Mutations in a minibinder designed against a dienelactone hydrolase domain-containing protein

The target was a dienelactone hydrolase domain-containing protein from Actinomycetes.

Target sequence: MGGTIEAAEVHHHGHGPANRRRRVVRTSAPLLVRHPAGRVRGAVLVLHGAAGLDEPVENCCRTLASCGYVTVAPLFYYETGGHTFGPDKADAAFAALALSDLEADLAGALDYLGARLGMPRHRVAAAGFGAAAHLAELAAVDLAAALGPEPPPWPGAPEFDPHAPDRLVLPAGPSASDDLVRFLDAASSP

Starting binder sequence: MSLEELYRKYAPPFAGNELLDFNIKHVAEEGDEVERDPSLSGAEKRRALRRLQKRARNAFRGAGVDPDDFPGLLEKLEELEERARR

Backbone model:
């Protein structure tokens, strides 16, 4: 089950000179999409953190897909030009991304799932690595997980509440993806 | 020659670099759309074309690809930006 880069049509607010009426800027945002081989159980937005779409994130996508979940992983650094950043640059690279652009990218990914893949919203979960846990909350889906290190505070973004219903926190490690699958499987009852 | 035609002519060197290919395809498609969009002022066209140039340069840099291996793209974008000044 190989991943493919698919396009989400997204609408960013303009970043030009100060202007009372901000124009919506259409752009094409890349999504790494993986399809399960068999029956589709649901979908997961897999949201990379500051390090980018690195091996832990890609492994999470592969594991979920092997267990029947379509995975959609936005490549948030697509306008920055890189895939990954090392620990000396990652935080600055992520902080340079505008939250409003990230909200639009998430909306585009959700629209791709709904309009292109026919995935109903209640069958979509989100999993965010590090700071992207805040983005998992922004996705406004029923089930969300925070993976890896505790997300740092992000002014203007919603807080990921590890104690809220239908939320899961998973430390980094080789079993995190399997634990995520168990969470998704158990929650599929309602 | 349009940006989309330049993309199609030179796309084979991007084999195996899916993110670079995605970004350059978008730049080419959007660049042609901006050029022909009558609802955009000259200033709006220039800003959009500058943004596309930056995206292309960032994509080449992120992929470790010399922009000169894709002749004509950045030059065409710069030409379109200059024409929008009129």
């Amino acid at each position: 089950m190989g991943g493919t880069i698919e396009a989400a049509e997204v609408h960013h607010h303009g970043h030009g000179p100060a202007n009372r009426r901000r124009r919506v800027v259409r752009t094409s945002a890349p999504l790494l999409v993986r399809h399960p081989a068999g029956r589709v159980r649901g979908a997961v937005l897999v949201l990379h953190g500051a390090a980018g779409l690195d091996e832990p994130v890609e492994n999470c996508c592969r594991t979920l897909a092997s267990c029947g979940y379509v995975t959609v992983a936005p490549l948030f650094y697509y306008e920055t030009g890189g895939h990954t950043f090392g620990p000396d640059k990652a935080d600055a690279a992520f902080a340079a991304l505008a939250l409003s652009d990230l909200e639009a990218d998430l909306a585009g990914a959700l629209d791709y799932l709904g309009a292109r893949l026919g995935m109903p919203r209640h069958r979509v979960a989100a999993a965010g690595f590090g700071a992207a846990a805040h983005l998992a909350e922004l996705a406004a889906v029923d089930l969300a997980a925070a993976l890896g290190p505790e997300p740092p505070p992000w002014p203007g973004a919603p807080e990921f509440d590890p104690h809220a219903p239908d939320r899961l926190v998973l430390p980094a490690g080789p079993s995190a993806s399997d634990d995520l699958v168990r969470f998704l499987d158990a929650a599929s009852s309602p | 020659m349009s940006l989309e035609e330049l993309y199609r002519k030179y796309a084979p060197p991007f084999a195996g670099n899916e993110l670079l290919d995605f970004n350059i395809k978008h730049v080419a498609e959007e660049g042609d759309e901006v050029e022909r969009d009558p609802s955009l002022s000259g200033a709006e066209k220039r800003r959009a074309l500058r943004r596309l140039q930056k995206r292309a340069r960032n994509a080449f840099r992120g992929a470790g690809v010399d922009p000169d291996d894709f002749p004509g793209l950045l030059e065409k974008l710069e030409e379109l930006e200059e024409r929008a000044r009129r």

All structures and changes in binding described here came from computation, not from measurement.

The first step mutated the binder's serine 39 to glutamate, and computed binding went down. Ser39 lay in a loop and had no lasting contact with the target. The variant could not be placed reliably, so the contacts left the decline unexplained, and the starting design was kept.

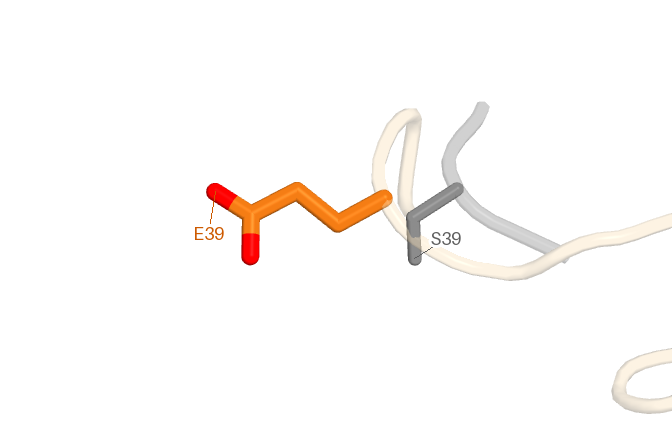
Serine 39 to glutamate, with the old side chain gray and the new one orange; target residues, blue in the close-ups, are too distant to appear here. Here and below, any dashes link polar atoms that lie close in one sampled model; the description keeps to bonds found in a majority of the models.

Mutating glutamate 30 to valine, arginine 47 to tyrosine and arginine 55 to leucine also sent computed binding down. In the binder's second helix, Glu30 had formed a salt bridge with target Arg26. In the third, Arg55 had hydrogen-bonded to target Thr27 and the Ser28 backbone, while Arg47 only grazed the target. Valine and leucine cannot make such side-chain bonds, a plausible cost, although no dependable pose emerged.

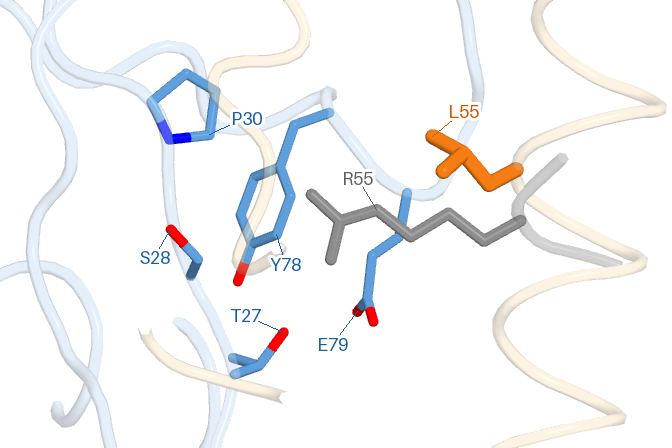
Arginine 55 to leucine, overlaid on the earlier pose, near target Thr27, Ser28 and Tyr78.

Serine 39 to glutamate was next combined with glycine 62 to aspartate, and computed binding went up sharply. Gly62, in the third helix, had scarcely reached target Gly81, whereas Asp62 packed against it. Glu39 lightly touched target Arg23, and binder His26 gained a hydrogen bond to target Ser28. Since Glu39 alone had been unfavorable, the aspartate was the likelier source of the gain. Both mutations were carried forward.

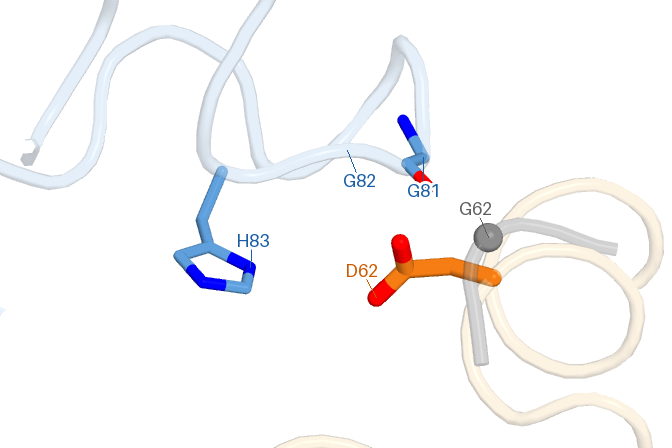
Glycine 62 to aspartate, beside target Gly81, Gly82 and His83.

Computed binding went up again with asparagine 23 to glutamine, glutamate 35 to alanine and arginine 46 to alanine. Asn23, in the second helix, had only brushed target Tyr78. The longer glutamine packed against that residue and hydrogen-bonded to its backbone. Binder positions 35 and 46 made no stable contact before or after. Elsewhere, binder Glu18 and Asp62 gained hydrogen bonds to the backbones of target Ile5 and Gly82, respectively, while Arg61 lost its bond to target Thr80. No mutation could be credited alone, and together they gave the best design so far.

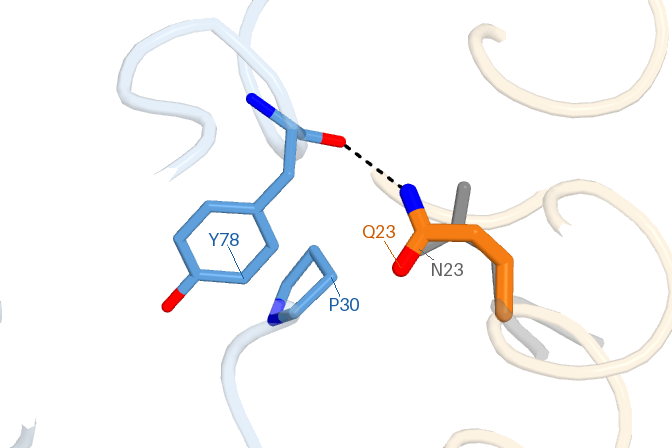
Asparagine 23 to glutamine, with target Pro30 and Tyr78.

The following step changed glutamine 23 to valine, glutamate 30 to histidine and asparagine 58 to threonine. Computed binding went down steeply. Besides the bond from Gln23 to target Tyr78, this disturbed hydrogen bonds from Glu30, by then directed at target Thr27 and Ser28, and from Asn58 to the backbone of target Glu79 and Thr80. The replacements probably lacked the reach or geometry for these bonds, but the variant had no reliable pose and was discarded.

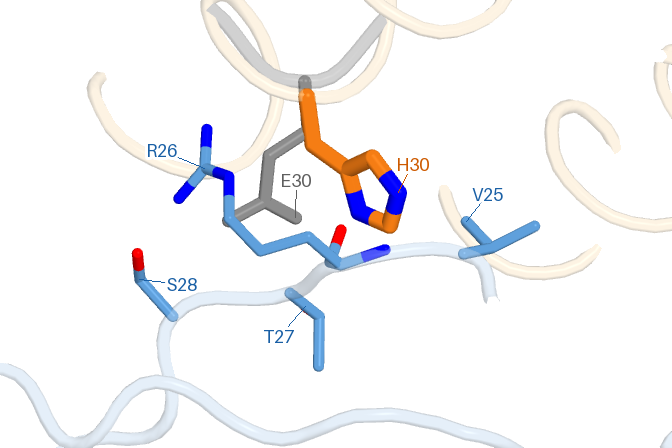
Glutamate 30 to histidine, overlaid on the earlier pose, beside target Val25 to Ser28.

With proline 13 mutated to tyrosine, computed binding stayed about level. Neither side chain engaged the target from this site in the binder's first helix, so the aromatic ring apparently had nothing to add. Proline was retained.

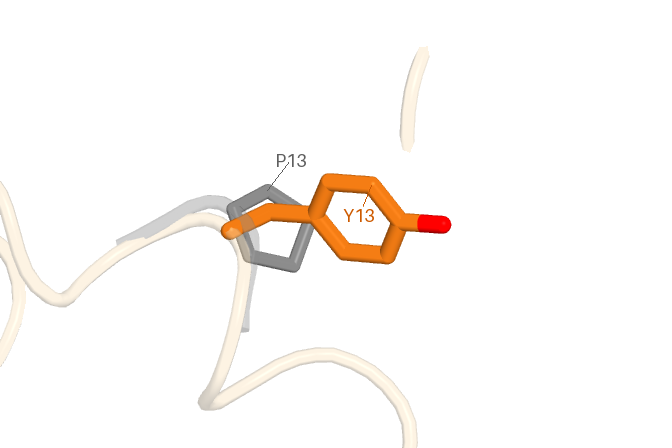
Proline 13 to tyrosine, with no target residue near enough to draw.

Aspartate 62 to alanine brought computed binding down by a large margin. Alanine still touched target Gly81 but lost the packing and backbone hydrogen bond at Gly82, and binder Asn58 lost its hold on Gly81. Because glycine had also fared worse here, the carboxylate seemed to matter, probably by accepting a hydrogen bond from the exposed backbone of this target loop. Asp62 stayed.

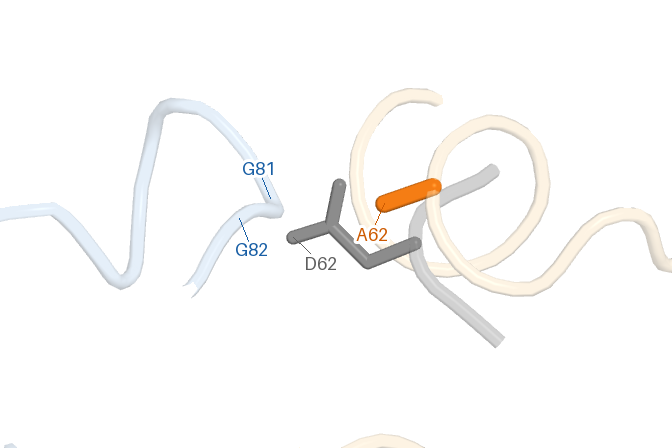
Aspartate 62 to alanine, next to target Gly81 and Gly82.

When leucine 19 was changed to glutamate and lysine 54 to histidine, computed binding went down markedly. Binder Leu19 had rested on the hydrophobic target residues Ile5, Pro30 and Leu75. The variant adopted a different pose, with Glu19 only skimming target Ala7 and Ser28. His54 packed on target Glu79, Thr80 and Gly81, more closely than lysine had, but this may not have offset introducing a charge at a nonpolar patch. Neither mutation was kept.

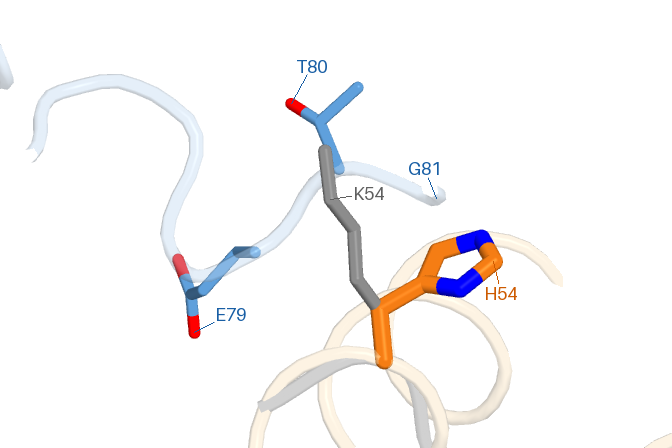
Lysine 54 to histidine, with the old binder overlaid on the new pose, near target Glu79, Thr80 and Gly81.

Arginine 57 was then mutated to glutamate, and computed binding went up. Neither residue made a persistent contact from this position in the third helix, so the contacts offered no explanation. The charge reversal may have acted through longer-range electrostatics or on the helix itself. This variant became the best design so far.

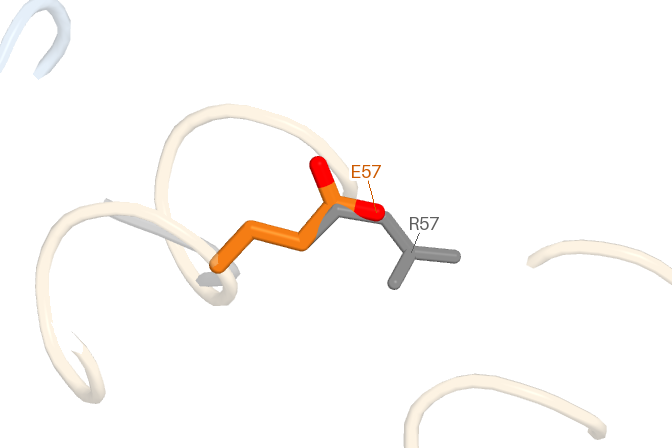
Arginine 57 to glutamate, with no target residue within drawing range.

After mutation of phenylalanine 22 to proline and arginine 51 to histidine, computed binding went far down. The binder's Phe22 had lain across the target strand segments Ile5 to Ala7 and Ser28 to Pro30. Arg51 had hydrogen-bonded to target His12 and formed salt bridges with Glu79 and Asp101. Proline removes the ring and tends to disrupt a helix, while histidine is shorter than arginine and mostly neutral. Either could have caused the loss, and no credible pose was obtained.

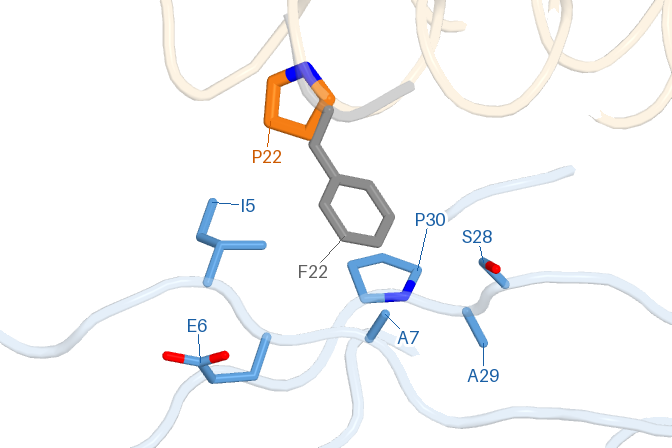
Phenylalanine 22 to proline, overlaid on the earlier pose, against target Ile5 to Ala7 and Ser28 to Pro30.

Leucine 19 to serine, paired with glutamine 23 to leucine, moved computed binding down. In a shifted pose, Ser19 hydrogen-bonded to target Glu6 and the Ile5 backbone. Leu23 packed on target Ala7 and Ser28 to Pro30, in place of glutamine's bond to Tyr78. Binder Glu18 and Phe22 both lost touch with target Ile5. Swapping the polar and hydrophobic roles of these neighboring positions thus seemed to give a poorer fit, and the pair was dropped.

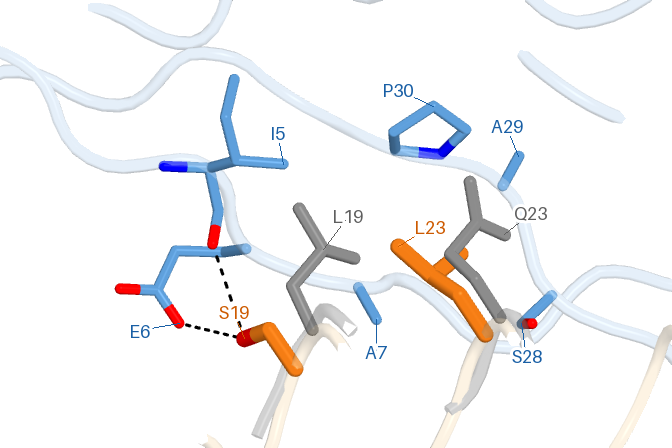
Leucine 19 to serine and glutamine 23 to leucine, with the old binder overlaid on the new pose, near target Ile5 to Ala7 and Ser28 to Pro30.

Computed binding went down heavily on mutating arginine 55 to asparagine. The binder's arginine had linked separate parts of the target, hydrogen-bonding to Thr27 and the Ser28 backbone while packing on Tyr78 and Glu79. The variant's placement was uncertain, but asparagine was presumably too short for that span. The earlier decline with leucine here, among other mutations, was consistent with a need for both length and polarity. Arg55 remained.

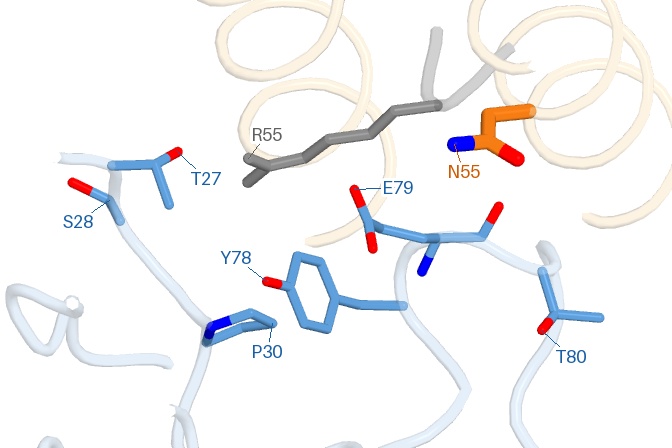
Arginine 55 to asparagine, with target Thr27, Ser28, Pro30 and Tyr78 to Thr80.

Another step mutated isoleucine 24 to arginine and histidine 26 to asparagine, and computed binding went down greatly. Binder His26 had packed on and hydrogen-bonded to target Ser28, which a smaller amide might do less well. Ile24 had no regular target contact, though replacing it could have unsettled the binder's own fold. With no trustworthy pose, these possibilities remained unresolved, and both original residues were kept.

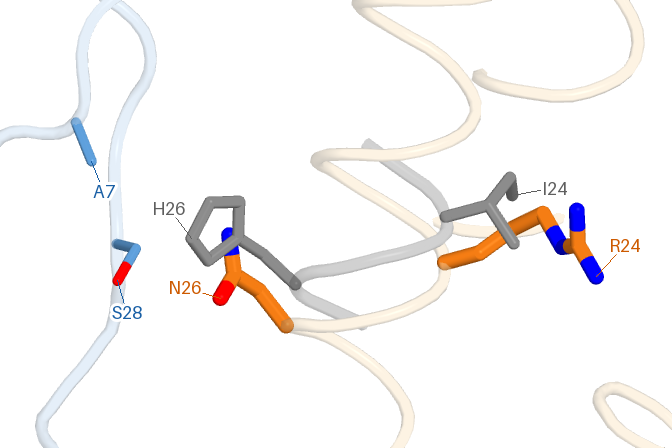
Histidine 26 to asparagine and isoleucine 24 to arginine, near target Ala7 and Ser28.

Changing leucine 40 to methionine and asparagine 58 to arginine drove computed binding down substantially. Met40 lost the leucine's packing on target Arg23. Arg58 extended along the target to Thr84 and Phe85, but gave up asparagine's backbone hydrogen bonds to Glu79 and Thr80. The pose shifted, loosening binder Leu19 from target Pro30 and binder Glu30 from target Thr27. The new contacts apparently did not repay these losses, and the variant was set aside.

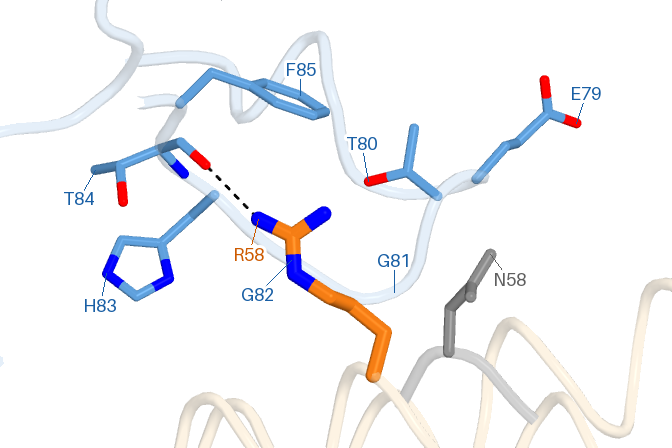
Asparagine 58 to arginine, alongside target Glu79 to Phe85.

For glutamate 30 to asparagine with arginine 51 to glutamine, computed binding went a long way down. Both replacements were shorter and uncharged. Gln51 could not form the arginine's salt bridges with target Glu79 and Asp101, and Asn30 may have fallen short of target Thr27 and Ser28. The pose was unreliable, and the individual effects could not be separated.

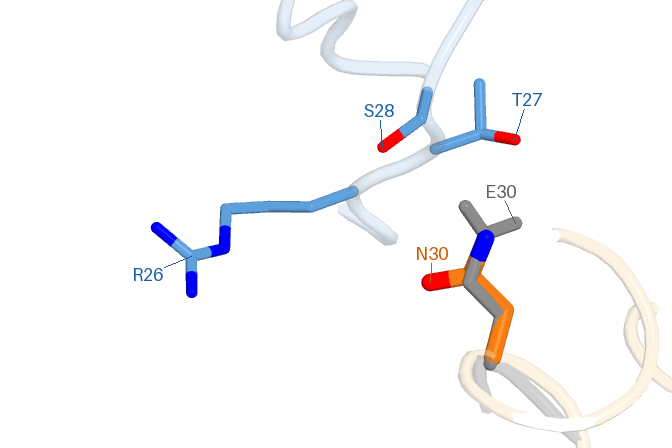
Glutamate 30 to asparagine, overlaid on the earlier pose, beside target Arg26, Thr27 and Ser28.

The best design overall was therefore the one reached with arginine 57 to glutamate, which also carried Gln23, Ala35, Glu39, Ala46 and Asp62. Its computed binding was far above that of the starting design, and its interface was predicted with confidence. In this model, binder Glu39 formed a salt bridge with target Arg23.

Final binder sequence: MSLEELYRKYAPPFAGNELLDFQIKHVAEEGDEVARDPELSGAEKARALRRLQKRAENAFRDAGVDPDDFPGLLEKLEELEERARR

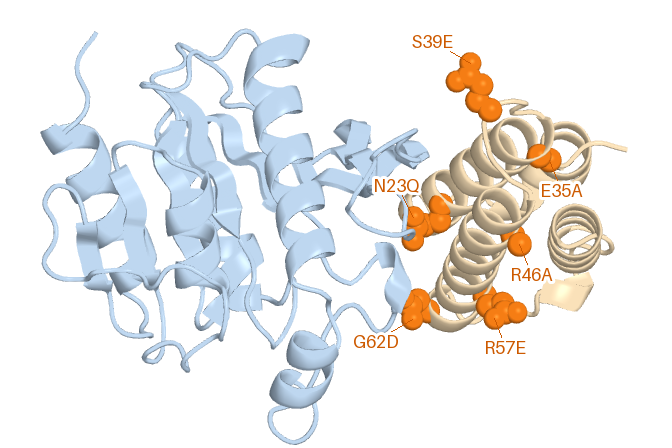
The whole final complex, with the target pale blue, the binder pale orange and side chains that differ from the start shown as orange spheres.

The predictions favored a binder that set hydrophobic side chains, Leu19 and Phe22, on the target surface around Ile5 and Pro30, with polar residues of suitable length nearby. Single mutations gave the firmest support to a long hydrogen-bond donor, arginine, at binder position 55, facing target Thr27 and Ser28, and to aspartate at 62, facing the Gly82 backbone. Glutamate was also preferred to arginine at 57, without direct contact. Combined mutations pointed less certainly to binder Gln23 and Asn58 for the backbone of target Tyr78 to Thr80, His26 and Glu30 for the target strand at Ser28, and a positive Arg51 for target Glu79 and Asp101. The predictions argued against shortening or neutralizing these anchors, making position 19 polar, placing proline at 22, or lengthening residue 58 at the expense of the established pose.